# Designing a minibinder for holo-[acyl-carrier-protein] synthase

An exposed β-sheet poses a problem of fit: a binder must cover a broad patch of small and branched side chains while accommodating the charges around it. Here that surface belongs to holo-[acyl-carrier-protein] synthase from an unclassified member of the Bacillota.

Target sequence: MTPGIGIDLVSITRIERIYRRYPRRFLNKLFSDPEKENFKQRNGSPASLAARFAAKEAVLKALGCGIGPAALHEVEIIAPRGHQPRVRLHGAALEIARRQKITTVALSMTHEPPFACAAAVVSAALPGIVEQPSGKNNF

Starting minibinder, 86 residues: SDFDEDDSLYFHARIKFEFKGNEFVVPLRIIKGEDLKLQKRVVKKALRDLKKLVSEVIAQALEKLEEAVDEAFEEAEEEQAEEEAQ

Structure prediction before any mutation:
Amino acid sequence: MTPGIGIDLVSITRIERIYRRYPRRFLNKLFSDPEKENFKQRNGSPASLAARFAAKEAVLKALGCGIGPAALHEVEIIAPRGHQPRVRLHGAALEIARRQKITTVALSMTHEPPFACAAAVVSAALPGIVEQPSGKNNF
Amino acid sequence: SDFDEDDSLYFHARIKFEFKGNEFVVPLRIIKGEDLKLQKRVVKKALRDLKKLVSEVIAQALEKLEEAVDEAFEEAEEEQAEEEAQ
């Protein structure tokens, strides 16, 4: 099985300008409702916002998605403090991953202002990052 | 993909390489007019972090296997003891 690989590099200052100009529209495009609430409650930084944008783009690229088949909010980033980020897929992104028999999504996020970057690998051959599901998807 | 931004703001790299008979094409947008050395450093850091994560996941799976081996041999010991007691 050939792994899928994605990388995305973004300007934190550009993401901040877009968010400040179109806050509701940008967050609706980027985040699921739980992600939006979590971001607002934690007073999320522009660097964190940019890193999550890059992460979602990197995952979609790794799945082989162009613009259109899957939305950014269908790639949920779960990143509790002190823990490595996990990815949960929804909607079309989930369907694409299932058709490819993807069992693992590995994701890194980093930033060094004014840039943020994420890299992702998807594979059918790697062990899951999180405990196996009891009838639920590890994505 | 994002708010109709002008594509001319980027160098659009298509990173191609071959590994074990498979061709990989990884698109990467590089930001024009910004520090290219810093952009490269950030990208390489993300890749290093990802390599570390993948290695740790494999190690964790092997640790789980080691635990399961211990359990299997404990079960075998119990079964052997029961047979000897008959």

The binder meets the target mainly through its second strand, first helix and N-terminal loop. All structures and binding outcomes here are computed predictions, not measurements. Each design adds mutations to the baseline, the best binder so far, and mutated positions always belong to the binder.

## L38T and V54L

L38, in helix 1, rests against target E112 and F115, while loop residue V54 grazes target A106. Predicted affinity is about the same, so the starting design remains the baseline. T38 keeps both partners, and L54 settles against target A106 and V121, but the added contact brings no net benefit.

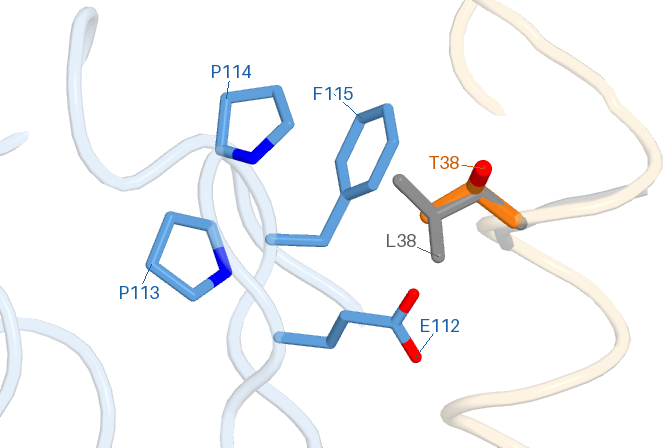
L38T beside target E112 and F115, with the old side chain gray, the new one orange and target residues blue. Here and below, any dashes link polar atoms that lie close in one sampled model; the text goes by what most predictions agree on, which may be fewer bonds.

## Q39H and L47I

Both positions lie in helix 1, where Q39 contacts target L9 and F115, and L47 meets target I7. The design underperforms badly in silico and is dropped. No reliable binding mode emerges. A rigid ring or a β-branched side chain may fit poorly here, but the two effects cannot be separated.

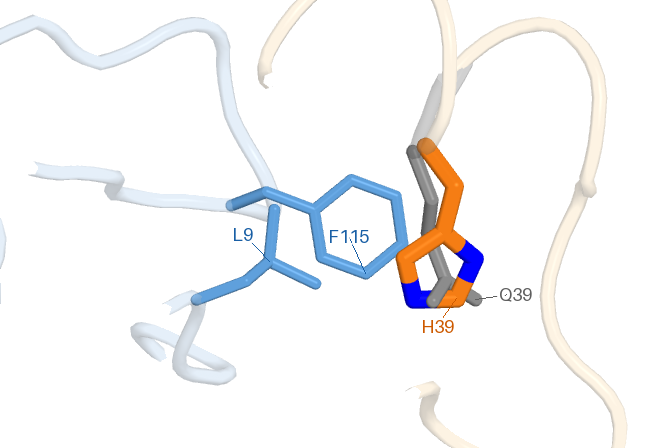
Q39H with target L9 and F115.

## E5G and V42S

Loop residue E5 forms a salt bridge with target R14, and V42 in helix 1 covers target E112 and C117. By the model, this pair is far less likely to bind, and the baseline stands. The binder's placement becomes uncertain. Serine plausibly leaves a polar group where nonpolar packing is needed, although glycine may also loosen the loop.

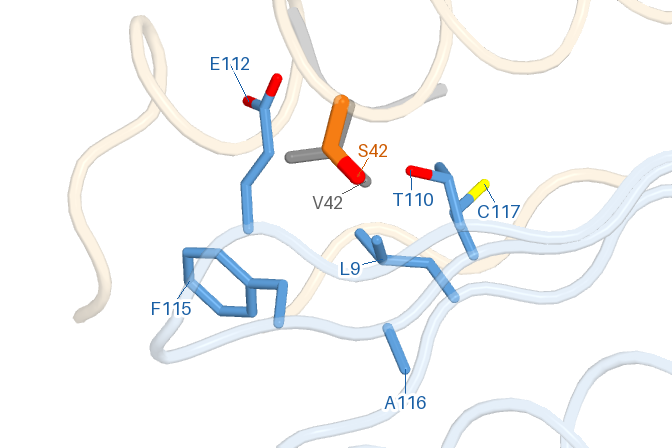
V42S among target T110, E112, F115 and C117.

## L28Y and L50Y

L28, on strand 2, touches target I7. L50, in helix 1, nestles among target A106, L107, A119, A120 and V121. The design comes out far behind in the prediction and is discarded. Y28 still reaches I7, whereas Y50 contacts target A106, S108 and V121 and loses the rest. Tyrosine may be too large to sit where leucine does.

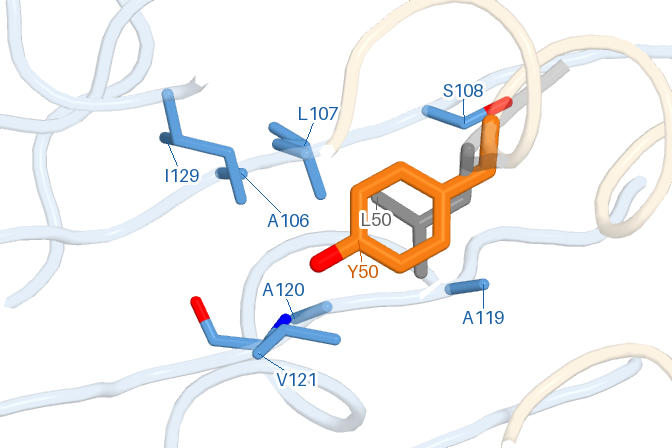
L50Y with target A106, S108, A119 and V121.

## F3Y and L50Y

The same replacement of L50 now accompanies a mutation of F3, a loop residue lying against target I18, Y22, R25, F26 and K29. Predicted affinity is lower, and neither is kept. The binder shifts, bringing Y3 against target I18, F26 and F53. Y50 hydrogen-bonds to the backbone of target V121 but again loses A119 and A120. As the shared mutation in two setbacks, L50Y is the likelier cause.

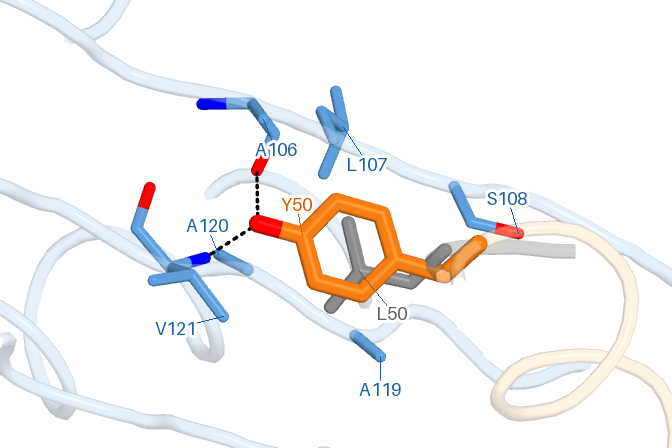
L50Y beside target A106, L107, S108 and V121.

## N22T and R41K

N22, on strand 2, hydrogen-bonds to target T2, and R41 in helix 1 pairs with target E112. The prediction is essentially level, leaving the baseline in place. T22 touches T2 without the hydrogen bond, which suggests that bond is dispensable. K41 preserves the positive charge and the salt bridge.

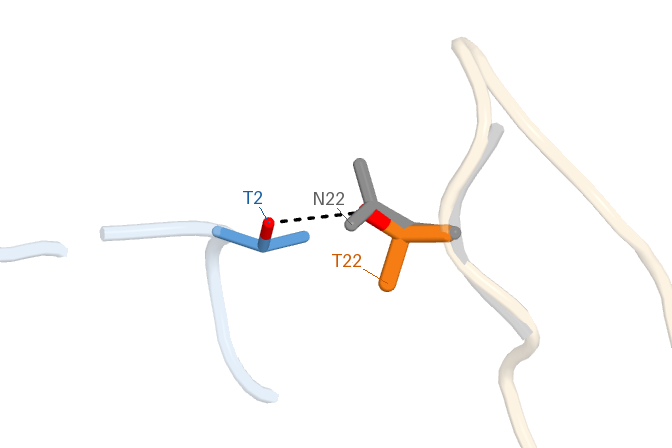
N22T next to target T2.

## F3I and Q39Y

F3 occupies the target patch around I18 and F26, while Q39 lies against target L9 and F115. This design is far inferior by the score and is set aside. The model cannot place it with confidence. A ring at position 39 has now twice accompanied that result, hinting at crowding, though F3I may contribute.

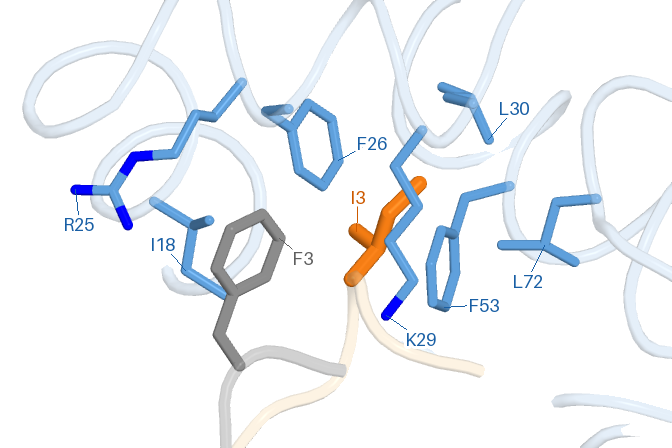
F3I, laid onto the earlier design's pose, near target I18, F26, K29 and F53.

## R41L and A46L

R41 supplies the salt bridge to target E112. A46, further along helix 1, touches target C117 and makes a backbone hydrogen bond to target S108. Predicted affinity is much lower, so both mutations are dropped. There is no dependable complex to inspect, and the contacts do not reveal which leucine is responsible or why.

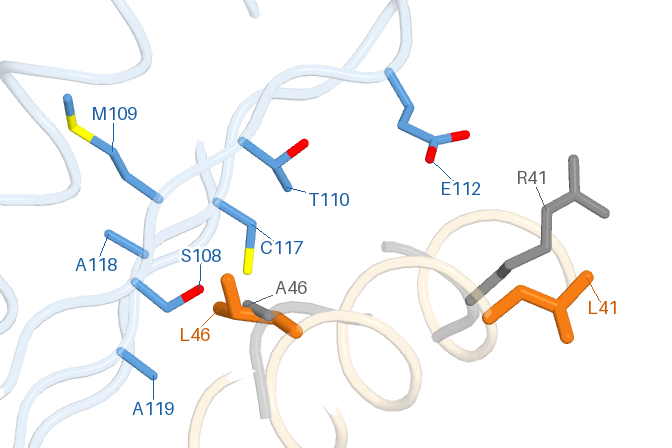
A46L and R41L with target S108, T110, E112 and C117.

## S1D and R41K

S1, at the binder's tip, only brushes target K29, E57 and I67, and R41 again starts paired with target E112. The design ties in silico, and the baseline is unchanged. D1 makes only glancing contact with K29, probably too little for its charge to matter, while K41 maintains the salt bridge.

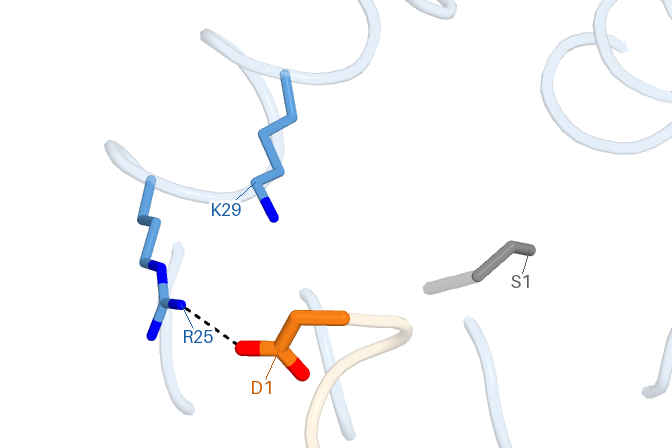
S1D near target R25 and K29, with the old binder laid onto the new pose.

## F3L and F17M

F3 sits against the target's I18 and F26 patch, whereas F17 on strand 1 scarcely reaches target I5. The model finds binding about equally likely, and neither mutation is adopted. L3 contacts target F26, K29 and F53, and M17 has no persistent partner. The patch apparently accepts a hydrophobic side chain without a ring.

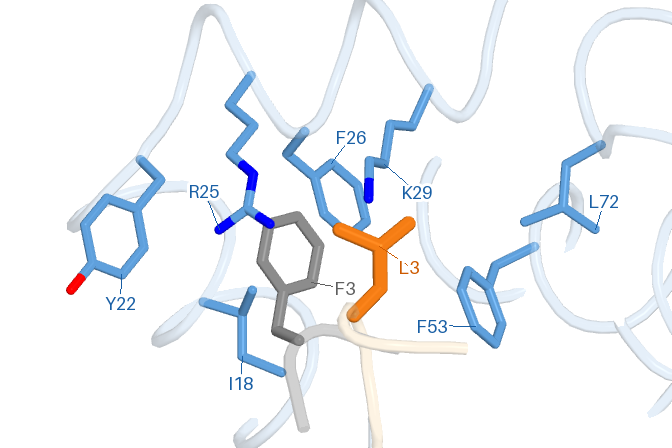
F3L among target I18, F26, K29 and F53.

## F3W and R41H

These mutations enlarge F3 on that same patch and replace R41, the partner of target E112. Predicted affinity hardly moves, so the baseline stays. W3 keeps most of the old packing and adds a backbone hydrogen bond to target R14. H41 is left at the fringe of E112, and binder E5 loses its salt bridge to R14. Either these ion pairs contribute little or tryptophan offsets their loss.

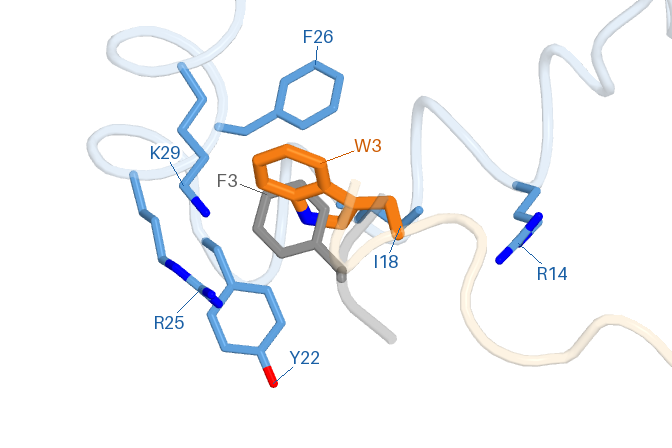
F3W with target R14, I18, R25, F26 and K29.

## F24Y and D35I

F24, on strand 2, lies across target T2, P3 and I5, and loop residue D35 skims target F115. The pair falls far behind in the prediction and is rejected. No convincing bound arrangement remains. The added hydroxyl may be hard to accommodate, or the loop may depend on aspartate for its shape.

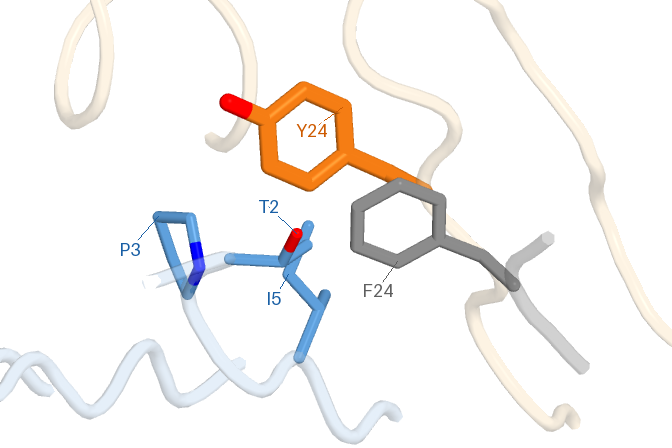
F24Y beside target T2, P3 and I5.

## I15L and A46Y

I15, on strand 1, has no lasting target contact. A46 touches target C117 and hydrogen-bonds through the backbone to target S108. The design outperforms the baseline by a wide margin in silico and replaces it.

Y46 keeps both interactions and adds target T110, so this position has room for a large side chain. L15 just reaches target I7. Elsewhere, binder L50, V54 and I58 gain contact with target S108, V121 and P3, respectively, while the R41 salt bridge and some packing by L38 and V43 disappear. Either mutation could be adjusting how the binder sits on the sheet.

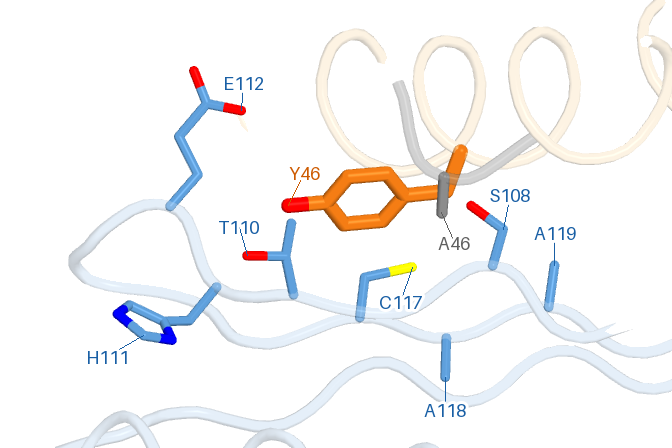
A46Y with target S108, T110 and C117.

## E34Y and Q39L

Loop residue E34 leans on target F115, and Q39 contacts target L9 and F115. The design is inferior by the score to the new baseline and is not kept. L39 retains its partners. Y34 hydrogen-bonds to target S11 and lies against P114 and F115, but binder I31 loses target V10, S11 and F115. Tyrosine seems to gain its contacts by displacing a useful neighbor, though Q39L may also carry a cost.

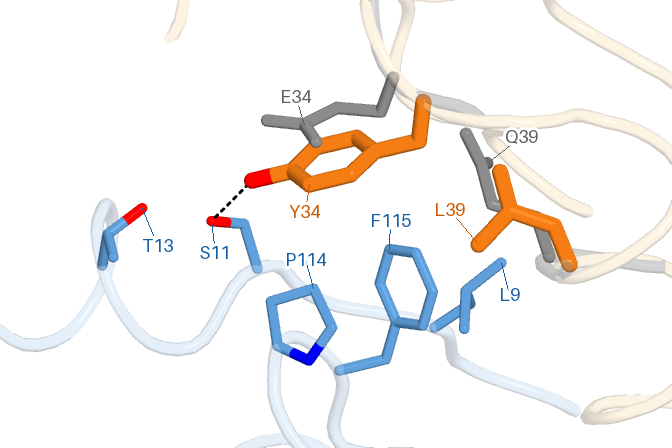
E34Y and Q39L near target L9, S11, P114 and F115.

## Y46A and E83L

Y46, which contacts target S108, T110 and C117, returns to alanine. E83, in helix 2, has no regular target partner. Predicted affinity is higher, and this becomes the baseline.

A46 gives up T110 but retains C117 and the backbone hydrogen bond. The R41 salt bridge returns, as does the packing of binder L38 on target E112 and of V43 on target C117. Alanine may let helix 1 settle more comfortably. L83 stays off the interface, so contacts do not explain any part it plays.

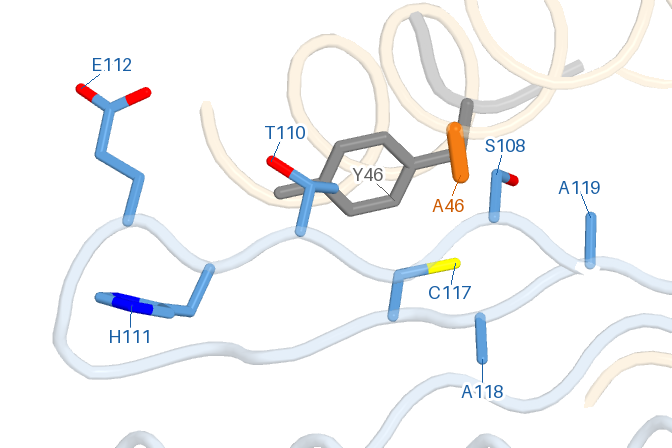
Y46A with target S108, T110, E112 and C117.

## E5K and V54T

E5 pairs with target R14, and V54 now lightly touches target A106 and V121. The design comes out about even in the prediction, and the baseline holds. K5 loses the salt bridge, T54 remains marginal, and binder R29 gains a salt bridge with target D8. Tolerance of a charge reversal suggests that the E5 pairing is not essential.

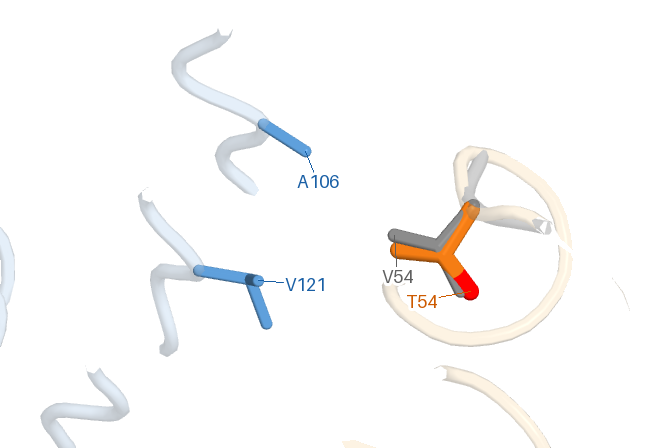
V54T beside target A106 and V121.

## E5Q and V26A

E5, the partner of target R14, becomes neutral, while V26 on strand 2, which covers target I5 and I7, shrinks. Binding is about as likely as before, by the model, and neither mutation carries forward. Q5 leaves the interface and A26 only grazes I5. Binder F24 and L28 also lose target I5 and I7, respectively. The contacts do not explain why these losses cost so little.

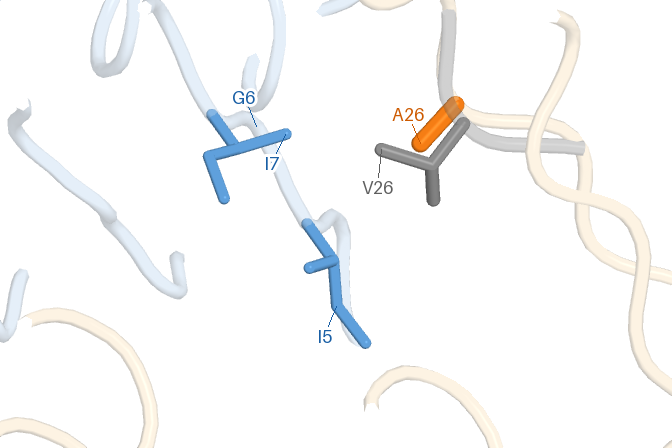
V26A with target I5, G6 and I7.

## P27I and L62F

P27, on strand 2, makes faint contact with target I7 and K61. L62, in helix 2, rests on target I5 and V121. The design underperforms severely in silico and is discarded. I27 remains peripheral, but F62 has no stable target contact and binder I58 loses V121. The ring probably disrupts the fit of helix 2, although removing proline could also alter the strand.

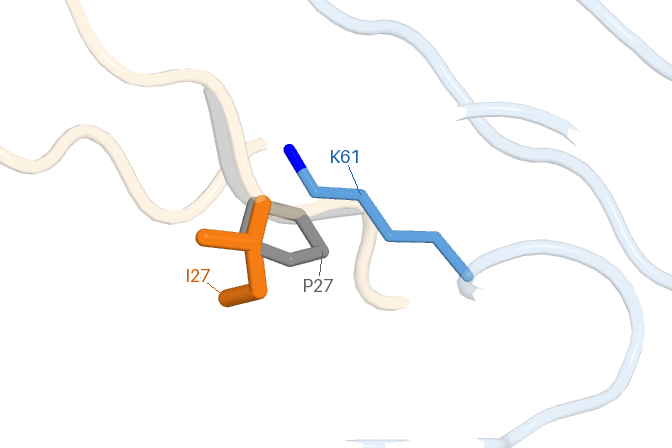
P27I near target K61.

## The resulting binder

The best design overall is the baseline produced by Y46A and E83L: SDFDEDDSLYFHARLKFEFKGNEFVVPLRIIKGEDLKLQKRVVKKALRDLKKLVSEVIAQALEKLEEAVDEAFEEAEEEQAELEAQ

It differs from the start only by I15L and E83L, yet its predicted affinity is far higher and its interface is modelled with confidence. Tyrosine at position 46 is therefore unnecessary for the gain. I15L is present in both improved designs and may act through packing within the binder, but it is never tested alone.

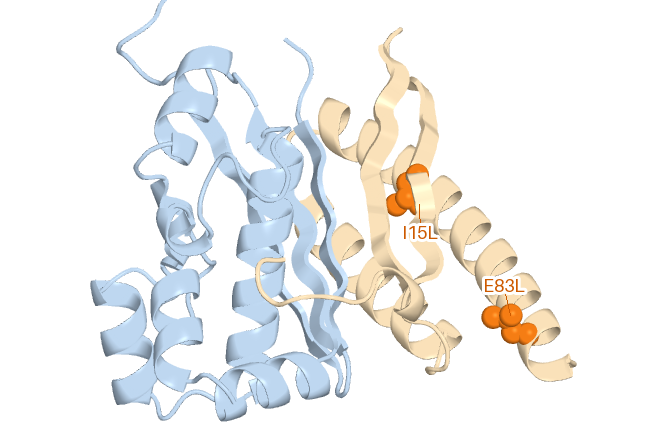
The whole final complex, with the target pale blue, the binder pale orange, and the I15L and E83L side chains as orange spheres.

## What this target wants from a binder

The predictions favor closely fitted, mostly nonpolar coverage of the target's sheet. Binder L50 fills the patch around target A106 and A119 to V121, while V42, V43 and A46 gather around target C117. Binder F24, L28 and L47 cover target I5 and I7, supported by helix 2, where I58 and L62 also reach target V121. Around target F115, the favored arrangement keeps binder I31 and Q39. Leucines at binder positions 15 and 83 are favored together, although their roles are unresolved.

The rim is more permissive. Binder position 3 accepts phenylalanine, leucine or tryptophan, position 41 accepts lysine or histidine, and neither the E5 salt bridge nor the N22 hydrogen bond appears essential.

The predictions argue against rings at binder positions 39, 50 and 62, serine at 42, tyrosine at 24, and a side chain at 34 that displaces I31. Each warning is an inference from paired mutations. Overall, the model favors preserving the fit of neighboring side chains over adding a new contact at their expense.